The starting design is a 120-residue nanobody against a bacterial DNA primase sequence containing the DnaB-helicase binding domain.

Target: MSFKFLYLRRGKNLQDEGDRLAYIEEVLKEIAKLSKAVEKDHYLRQLATEFSLSLDALKQQQQIYLSENKNLQSRGSPAKSLW

Starting binder: QVQLVESGGGLVQAGGSLRLSCAASGSTSKMFNVGWYRQAPGKQREVVATSTYTGTTDYADSVKGRFTISRDNDKNTVDLQMNNLKPEDTADYYCRATFLERGRGFVNYWGQGTQVTVSS

Structure prediction before any mutation:
């Protein structure tokens, strides 16, 4: 996992907001691929600490994303998680 | 404080096209996740299209193949191209954008809306 985060940083200046937002999204997508809830929580906490975000703020954004995906799907399929 | 302003609504014949635009002002922050919603008279507001920061898009089944969301992260704008419009598309259209604000985290803003009327 840490090699993937190093790769996602490659060529980015995280002091630039655009690069920072792209990195955050890419990391969230990689966390979403993890199968174990404990691993997801571990890496979400690392991301929150790195960017001075609360874990609750990340979880609230996830809930908005899940709500939008449910409303876009016509048959009640499980919403795709961003992370 | 961020303000989102929609434009491009109006009256159009069925089968026609319109392009909606949403611009963010009042902040140096970039939009993160964005979406277009609509609300027809007497109905609940529904999401129409969404785009993530890096460009993953999704659409309501009723608009797939006809509507296209696009964004310009440098100009802080998001557009909705609406083709082959139907009377059922008549609604107020709203943009929603998430911003990452220091001290608050992810914060969502809504525009005031733009009216689209599709005549038969």
């Amino acid at each position: 996992m840490s090699f993937k985060f190093l790769y996602l940083r490659r060529g980015k200046n995280l002091q630039d907001e655009g690069d920072r937002l792209a990195y955050i999204e890419e990391v969230l997508k990689e966390i979403a691929k993890l199968s174990k809830a404990v691993e997801k929580d571990h890496y979400l906490r690392q991301l929150a600490t790195e960017f001075s975000l609360s874990l609750d703020a990340l979880k609230q954004q996830q809930q908005i994303y899940l709500s939008e995906n449910k409303n876009l799907q016509s048959r009640g399929s499980p919403a795709k998680s961003l992370w | 404080q961020v303000q989102l302003v929609e434009s491009g609504g109006g009256l159009v014949q069925a089968g026609g096209s319109l392009r909606l635009s949403c611009a963010a002002s009042g902040s140096t922050s970039k939009m993160f996740n964005v979406g277009w919603y609509r609300q027809a008279p007497g109905k609940q507001r529904e999401v129409v299209a969404t785009s993530t920061y890096t460009g993953t898009t999704d659409y309501a089944d009723s608009v797939k193949g006809r509507f296209t969301i696009s964004r310009d992260n440098d100009k802080n704008t998001v557009d909705l191209q609406m083709n082959n419009l139907k009377p059922e598309d008549t609604a107020d259209y709203y943009c929603r954008a998430t911003f990452l604000e220091r001290g608050r985290g992810f914060v969502n803003y809504w525009g005031q809306g733009t009216q689209v009327t599709v005549s038969s």

Numbering runs sequentially along each chain, not by an antibody scheme. The binder's CDR1 and CDR2 loops meet the target helix bearing L21 and E25, CDR3 lies against target L53, L58 and Q61, and the framework reaches target E68 and L72. All structures and binding verdicts here come from computation, not measurement. Each candidate is compared with the parent sequence, the best design so far.

## T98N

Binder T98, in CDR3, hydrogen-bonds to and rests against target Q61. Would you keep T98N or drop it?

Prediction: Either way; binding hardly shifts, and the parent stays. Asparagine retains the hydrogen bond. The binder repositions, gaining contacts with target Q61 and W83 and losing some with E68, perhaps an even trade.

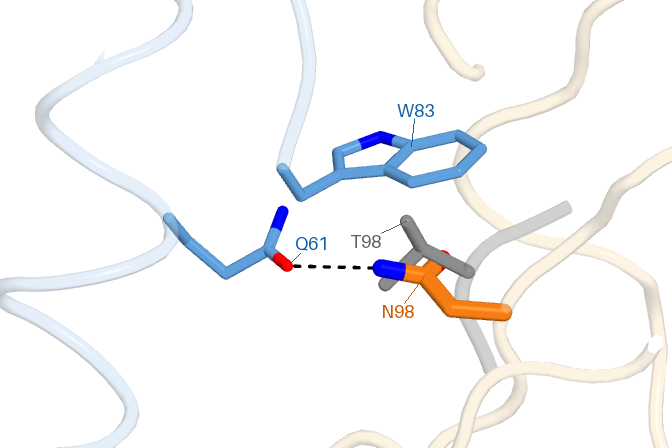
T98N near target Q61 and W83, with the old side chain gray, the new one orange and target residues blue. These views use one predicted model apiece and draw its polar contacts as dashes; the text follows the consensus of the predictions, so the two can differ.

## K30V

Binder K30, in CDR1, touches target E17 and G18 and makes a backbone hydrogen bond to E17. Is binding stronger or weaker with K30V?

Prediction: Neither; about equal, so the parent stands. Valine keeps only the backbone bond, suggesting that the lysine side chain adds little.

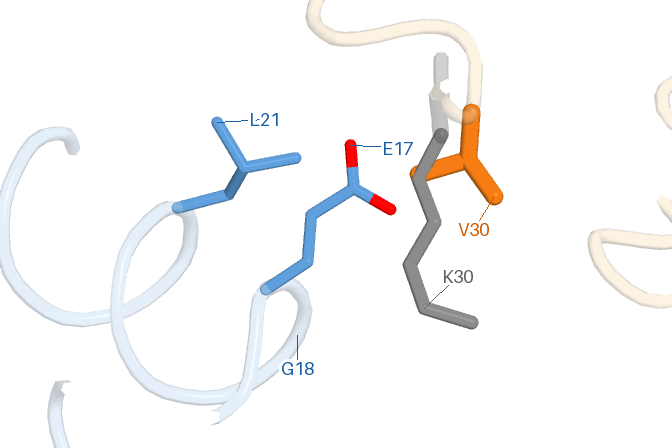
K30V with target E17, G18 and L21.

## T54Y

Binder T54, in CDR2, sits against target A22 and E25 and hydrogen-bonds to E25 and K29. Does T54Y hurt or help?

Prediction: It hurts, and is dropped. No reliable pose emerges. A large ring probably cannot fit where threonine's small hydroxyl-bearing side chain meets the helix.

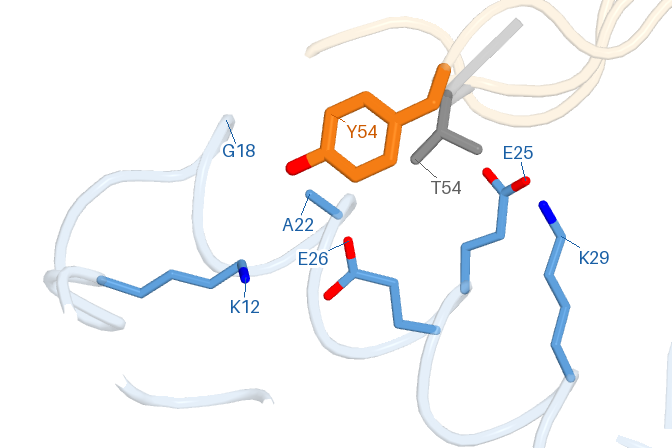
T54Y, laid onto the parent's pose, near target A22, E25 and K29.

## S29Y, T52V, Y53R, D58H

In the binder, S29 grazes target E17, T52 hydrogen-bonds to E25, Y53 covers G18, L21 and A22, and D58 touches L72. Is a candidate with these four substitutions a poorer binder than the parent?

Prediction: Yes, far poorer, and it is discarded. Its placement is uncertain. Losing both a hydroxyl and an aromatic ring from CDR2 may matter, but no substitution is isolated.

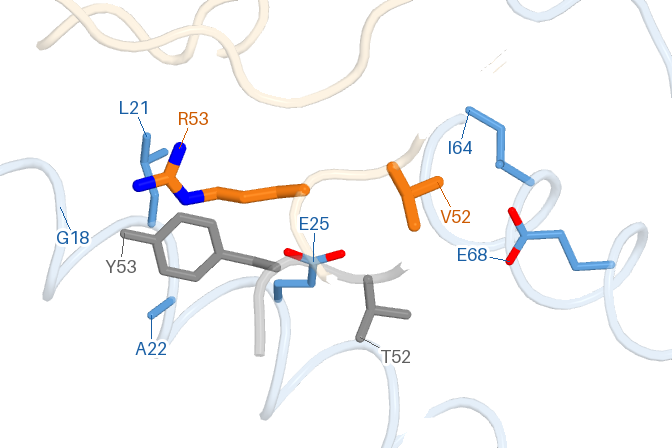
Y53R and T52V near target L21, A22 and E25.

## Y53L

Besides covering target G18, L21 and A22, binder Y53 bonds through its backbone to E25. Does the Y53L candidate bind more tightly?

Prediction: No; binding is weaker, and tyrosine stays. Leucine retains those contacts except for G18, so the broad ring probably covers this helix face better.

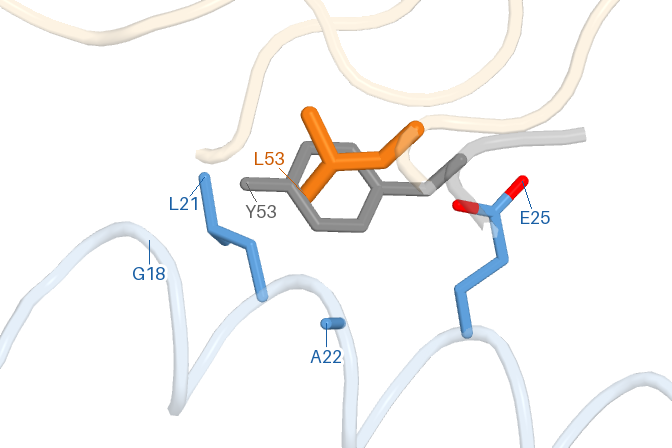
Y53L with target G18, L21, A22 and E25.

## K30S, F32L, V34T, F106L

Binder K30 touches target E17 and G18, F32 lies on L21 and E25, V34 has no lasting contact, and CDR3's F106 meets L58 and Q61. Is binding preserved, improved or reduced by these substitutions?

Prediction: Reduced, so none is kept. Binder L106 retains both partners, but L32 holds only target L21, S30 merely brushes it, and T52 and T54 each lose a hydrogen bond to target E25. Smaller side chains may loosen the fit, though blame cannot be assigned.

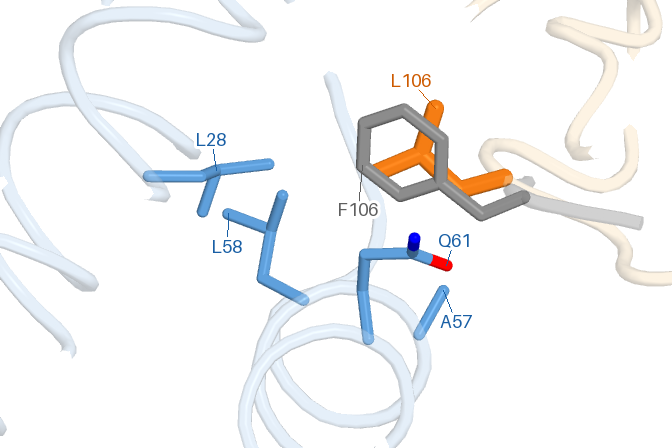
F106L near target A57, L58 and Q61.

## Y53T

Binder Y53 still spans target G18, L21 and A22. Would you keep Y53T or drop it?

Prediction: Drop it; binding suffers. Threonine touches target L21 and E25 and keeps the backbone bond, but misses G18 and A22. As with leucine, lost coverage is the likely cost.

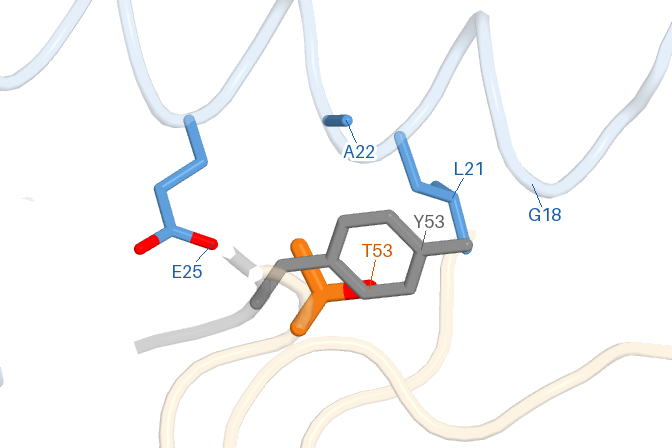
Y53T with target G18, L21, A22 and E25.

## K30H

Binder K30 lies beside target E17 and G18. Which word fits binding with K30H, stronger or weaker?

Prediction: Neither; it is about level, and the parent remains. Histidine keeps the packing and backbone bond with target E17, again suggesting a tolerant position.

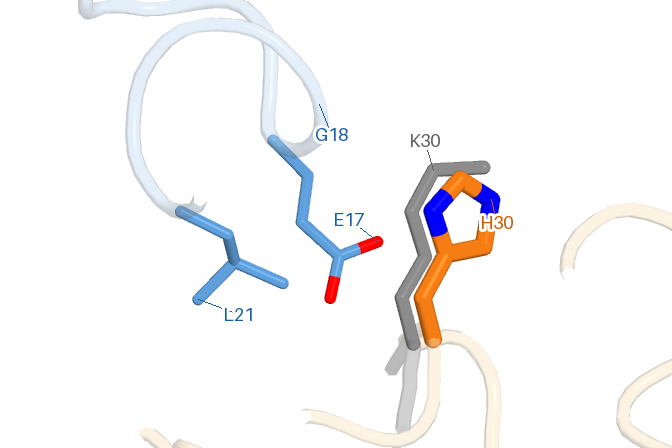
K30H with target E17, G18 and L21.

## N108D

Binder N108, in CDR3, only skims target Q61 and I64. Does N108D hurt or help?

Prediction: It helps, and this candidate becomes the parent sequence. Aspartate makes no steady contact. The binder shifts, with F32 and N33 gaining target Q61 and N33 reaching W83, while Y37 and V47 leave target E68. T98N makes the same trade without benefit, so the contacts do not explain the gain.

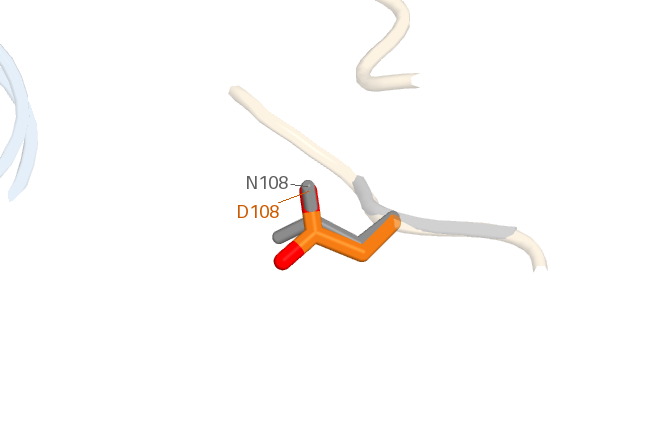
N108D, with the old binder laid onto the new pose and no target residue close enough to draw.

## G105D

Binder G105, in CDR3, scarcely reaches target L53. Is the G105D candidate a poorer binder than the parent?

Prediction: No, an equivalent one, and it is not adopted. Aspartate grazes target S54. Neighboring binder R104 gains contact with target L53 and a backbone bond to S54, without evident benefit.

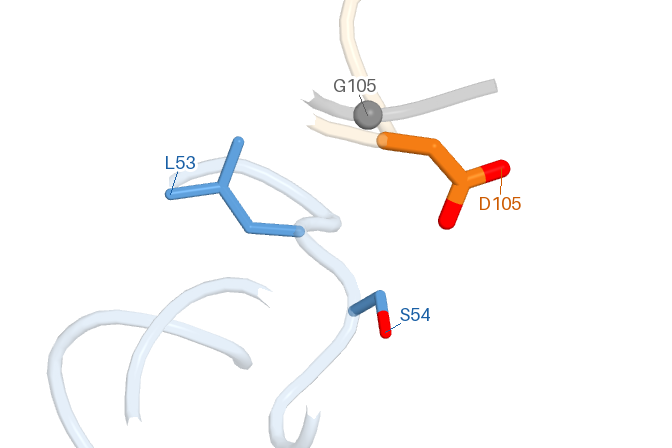
G105D with target L53 and S54.

## G35I, Y53N, T54G, D58F

Binder G35 brushes target W83, Y53 and T54 hold the helix around A22 and E25, and D58 now rests on A79. Does this candidate bind more tightly?

Prediction: No; binding is far weaker, and the parent stays. No dependable pose forms. Shrinking both helix-facing residues is a plausible cause, though the other substitutions may contribute.

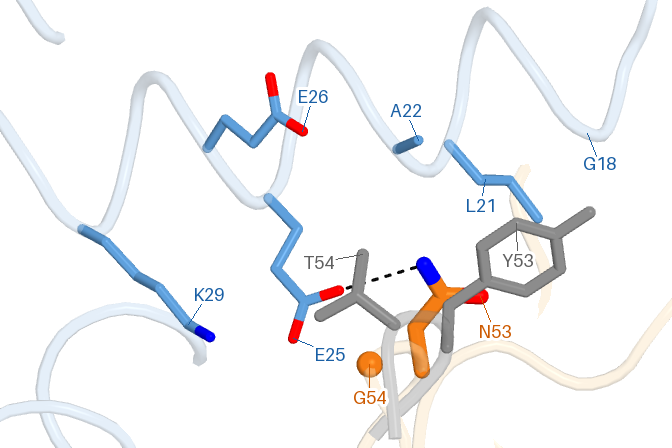
Y53N and T54G near target L21, A22, E25 and K29.

## S29E, Y53Q, T54L, Y59F

Binder S29 and Y59 lightly touch target E17 and A79 respectively, while Y53 and T54 grip the E25 helix. Is binding preserved, improved or reduced?

Prediction: Greatly reduced, and the set is rejected. The binder cannot be placed with confidence. Replacing Y53 and T54 is again suspect, since each has been costly to change alone.

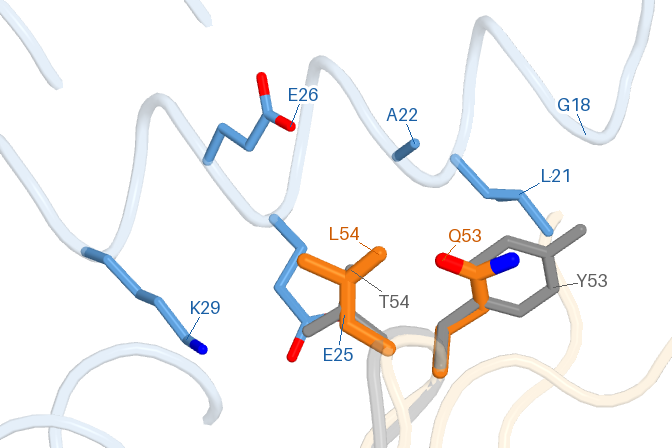
T54L and Y53Q near target L21, A22, E25 and K29.

## T52S

Binder T52, in CDR2, hydrogen-bonds to target E25. Would you keep T52S or drop it?

Prediction: Drop it; binding suffers. Serine retains the bond, but the pose moves, bringing binder V47 and D58 onto target L72. The missing methyl may have steadied this arrangement; the contacts give no clear reason.

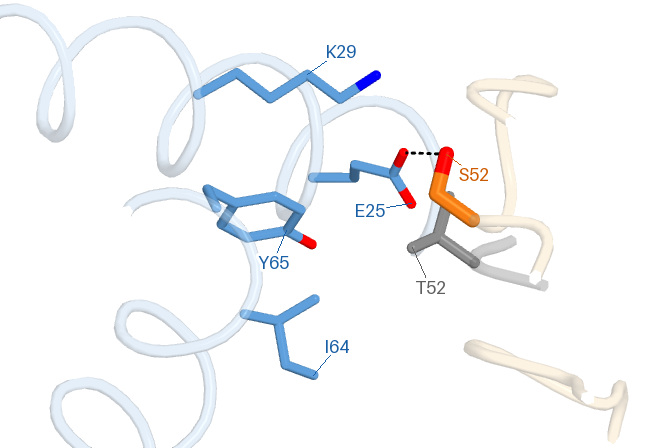
T52S near target E25, K29, I64 and Y65.

## Y59I

Binder Y59, in CDR2, has only a glancing contact with target A79. Is binding stronger or weaker with Y59I?

Prediction: Neither; about equal, leaving the parent unchanged. Isoleucine has no regular partner, so the ring appears dispensable in this pose.

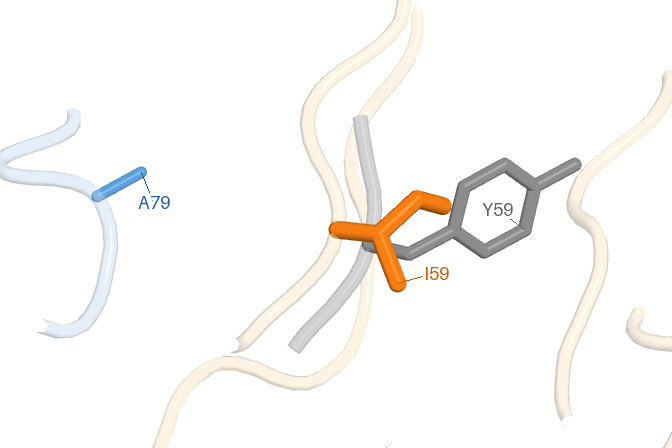
Y59I with target A79.

## T52K, T54H, D58Y, F106Q

Binder T52 and T54 hydrogen-bond to target E25, D58 touches A79, and F106 lies on A57 and L58. Do these substitutions hurt or help?

Prediction: They hurt badly and are dropped. No convincing pose results. Crowding in CDR2 and loss of a hydrophobic ring in CDR3 could both contribute.

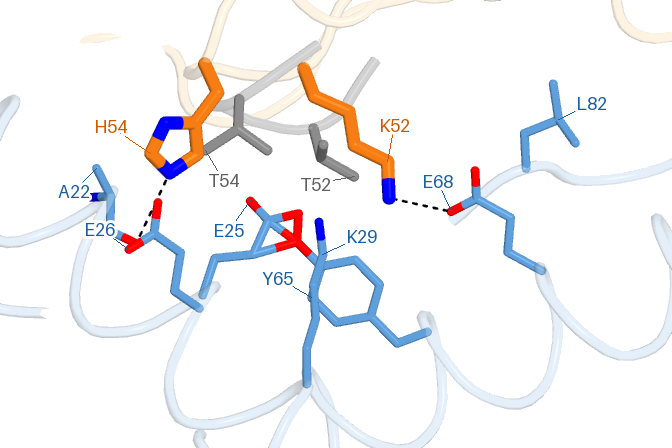
T54H and T52K near target A22, E25 and K29.

## N33W

Binder N33, in CDR1, hydrogen-bonds to target Q61 and touches W83. Is the N33W candidate a poorer binder than the parent?

Prediction: Yes, poorer, so asparagine stays. Tryptophan settles against target Y65 and E68 as the binder moves. That packing apparently fails to repay the lost hydrogen bond and altered fit.

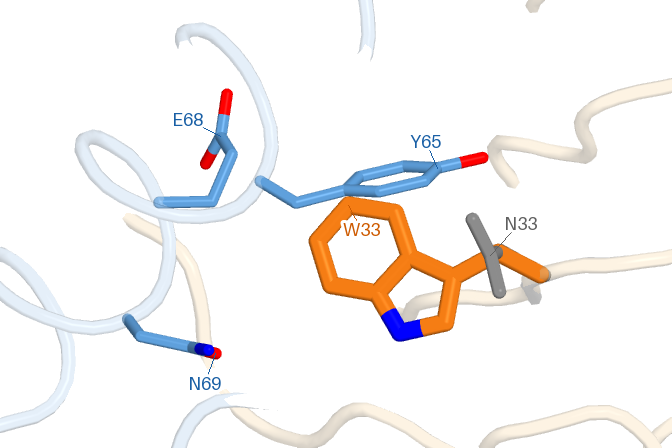
N33W near target Y65, E68 and N69, with the old binder laid onto the new pose.

## K30D, T50N, G105D, D108N

Binder K30 touches target E17 and G18, CDR2's T50 rests on W83, G105 grazes L53, and D108 has no stable partner. Does this candidate, which restores the original N108, bind more tightly?

Prediction: Yes, it binds more tightly and becomes the parent sequence. In a shifted pose, binder N50 hydrogen-bonds to target E68 and touches L72, Y37 and V47 regain E68, and N108 meets I64. Binder D30 makes no steady contact, D105 only faint ones, and T52 loses its bond to target E25. The added bonding around E68 may explain the gain, but no substitution can be credited alone.

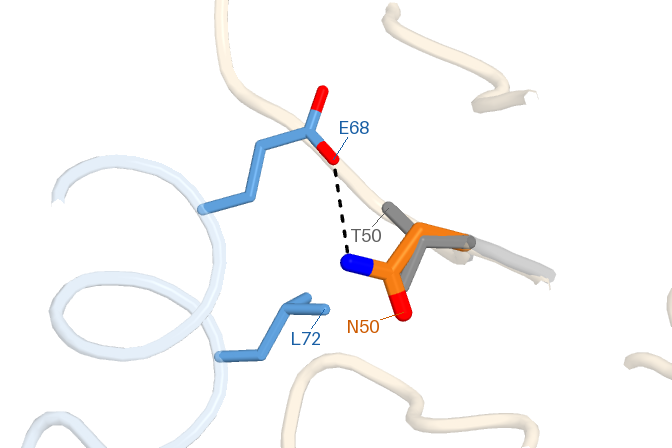
T50N with target E68 and L72, with the old binder laid onto the new pose.

## F32R, N33T, Y53H, T54N

Binder F32 lies on target L21 and E25, N33 bonds to Q61, and Y53 and T54 cover the helix around A22. Is binding preserved, improved or reduced?

Prediction: Sharply reduced, and the parent stands. The pose shifts. Binder R32 forms a salt bridge and H53 a hydrogen bond with target E25, but T33 and N54 contribute little, and binder F32's and Y53's former packing on L21 is gone. Polar pairing seems a poor replacement for that cover.

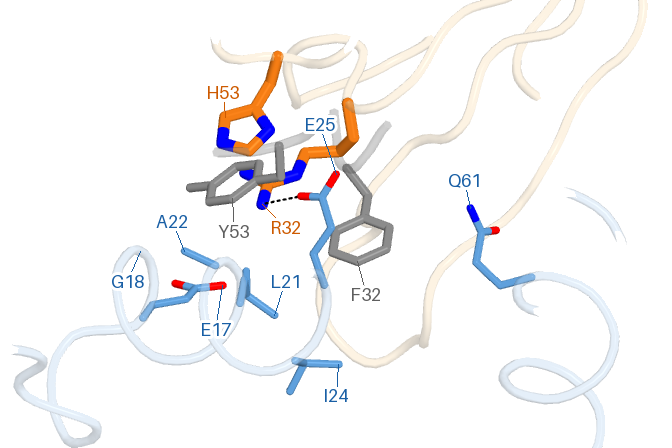
Y53H and F32R near target L21, A22 and E25.

## T52S

In the current parent, binder T52 presses against target E25 and K29 without a hydrogen bond. Would you keep T52S or drop it here?

Prediction: Keep it; binding improves. Serine only brushes those residues. Removing the methyl may ease crowding in this pose, an uncertain explanation given that the same substitution hurts in the earlier parent.

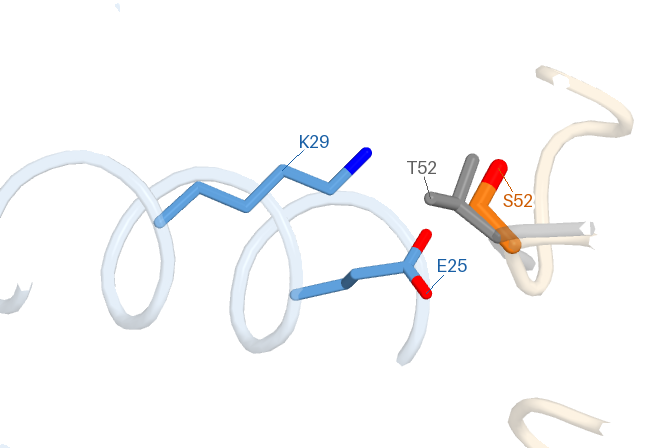
T52S with target E25 and K29.

## What the target wants

The best design carries K30D, T50N, T52S and G105D. It has a confidently modelled interface and is predicted to bind far better than the start.

Final binder: QVQLVESGGGLVQAGGSLRLSCAASGSTSDMFNVGWYRQAPGKQREVVANSSYTGTTDYADSVKGRFTISRDNDKNTVDLQMNNLKPEDTADYYCRATFLERGRDFVNYWGQGTQVTVSS

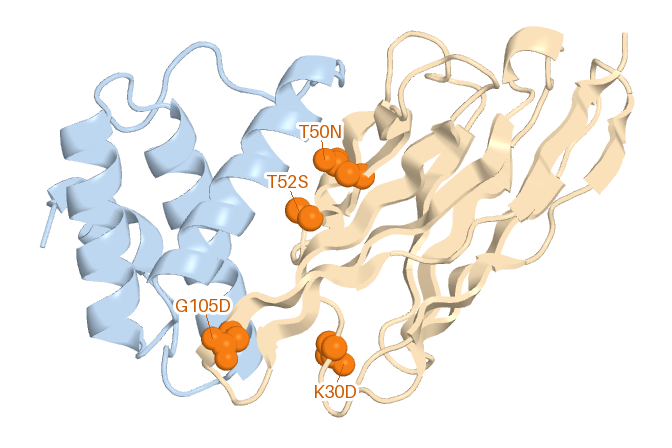
The final complex, with the target pale blue, the binder pale orange and side chains differing from the start as orange spheres.

The predictions favor aromatic cover on the target's hydrophobic patches: binder Y53 over target G18, L21 and A22, F32 on L21, and F106 among L21, I24, L53 and L58. Only Y53 is tested alone. Beside target E25, they favor compact hydroxyl-bearing residues at binder positions 52 and 54, with the choice at 52 depending on the surrounding sequence.

Polar partners complete the modelled interface. Binder Y37, N50 and R96 engage target E68, N33 and T98 bond to Q61, and R104 pairs with the backbone of S54. Binder positions 30, 59 and 105 appear tolerant. The predictions argue against shrinking Y53, putting large rings at 33 or 54, and replacing several of CDR2's contact residues at once.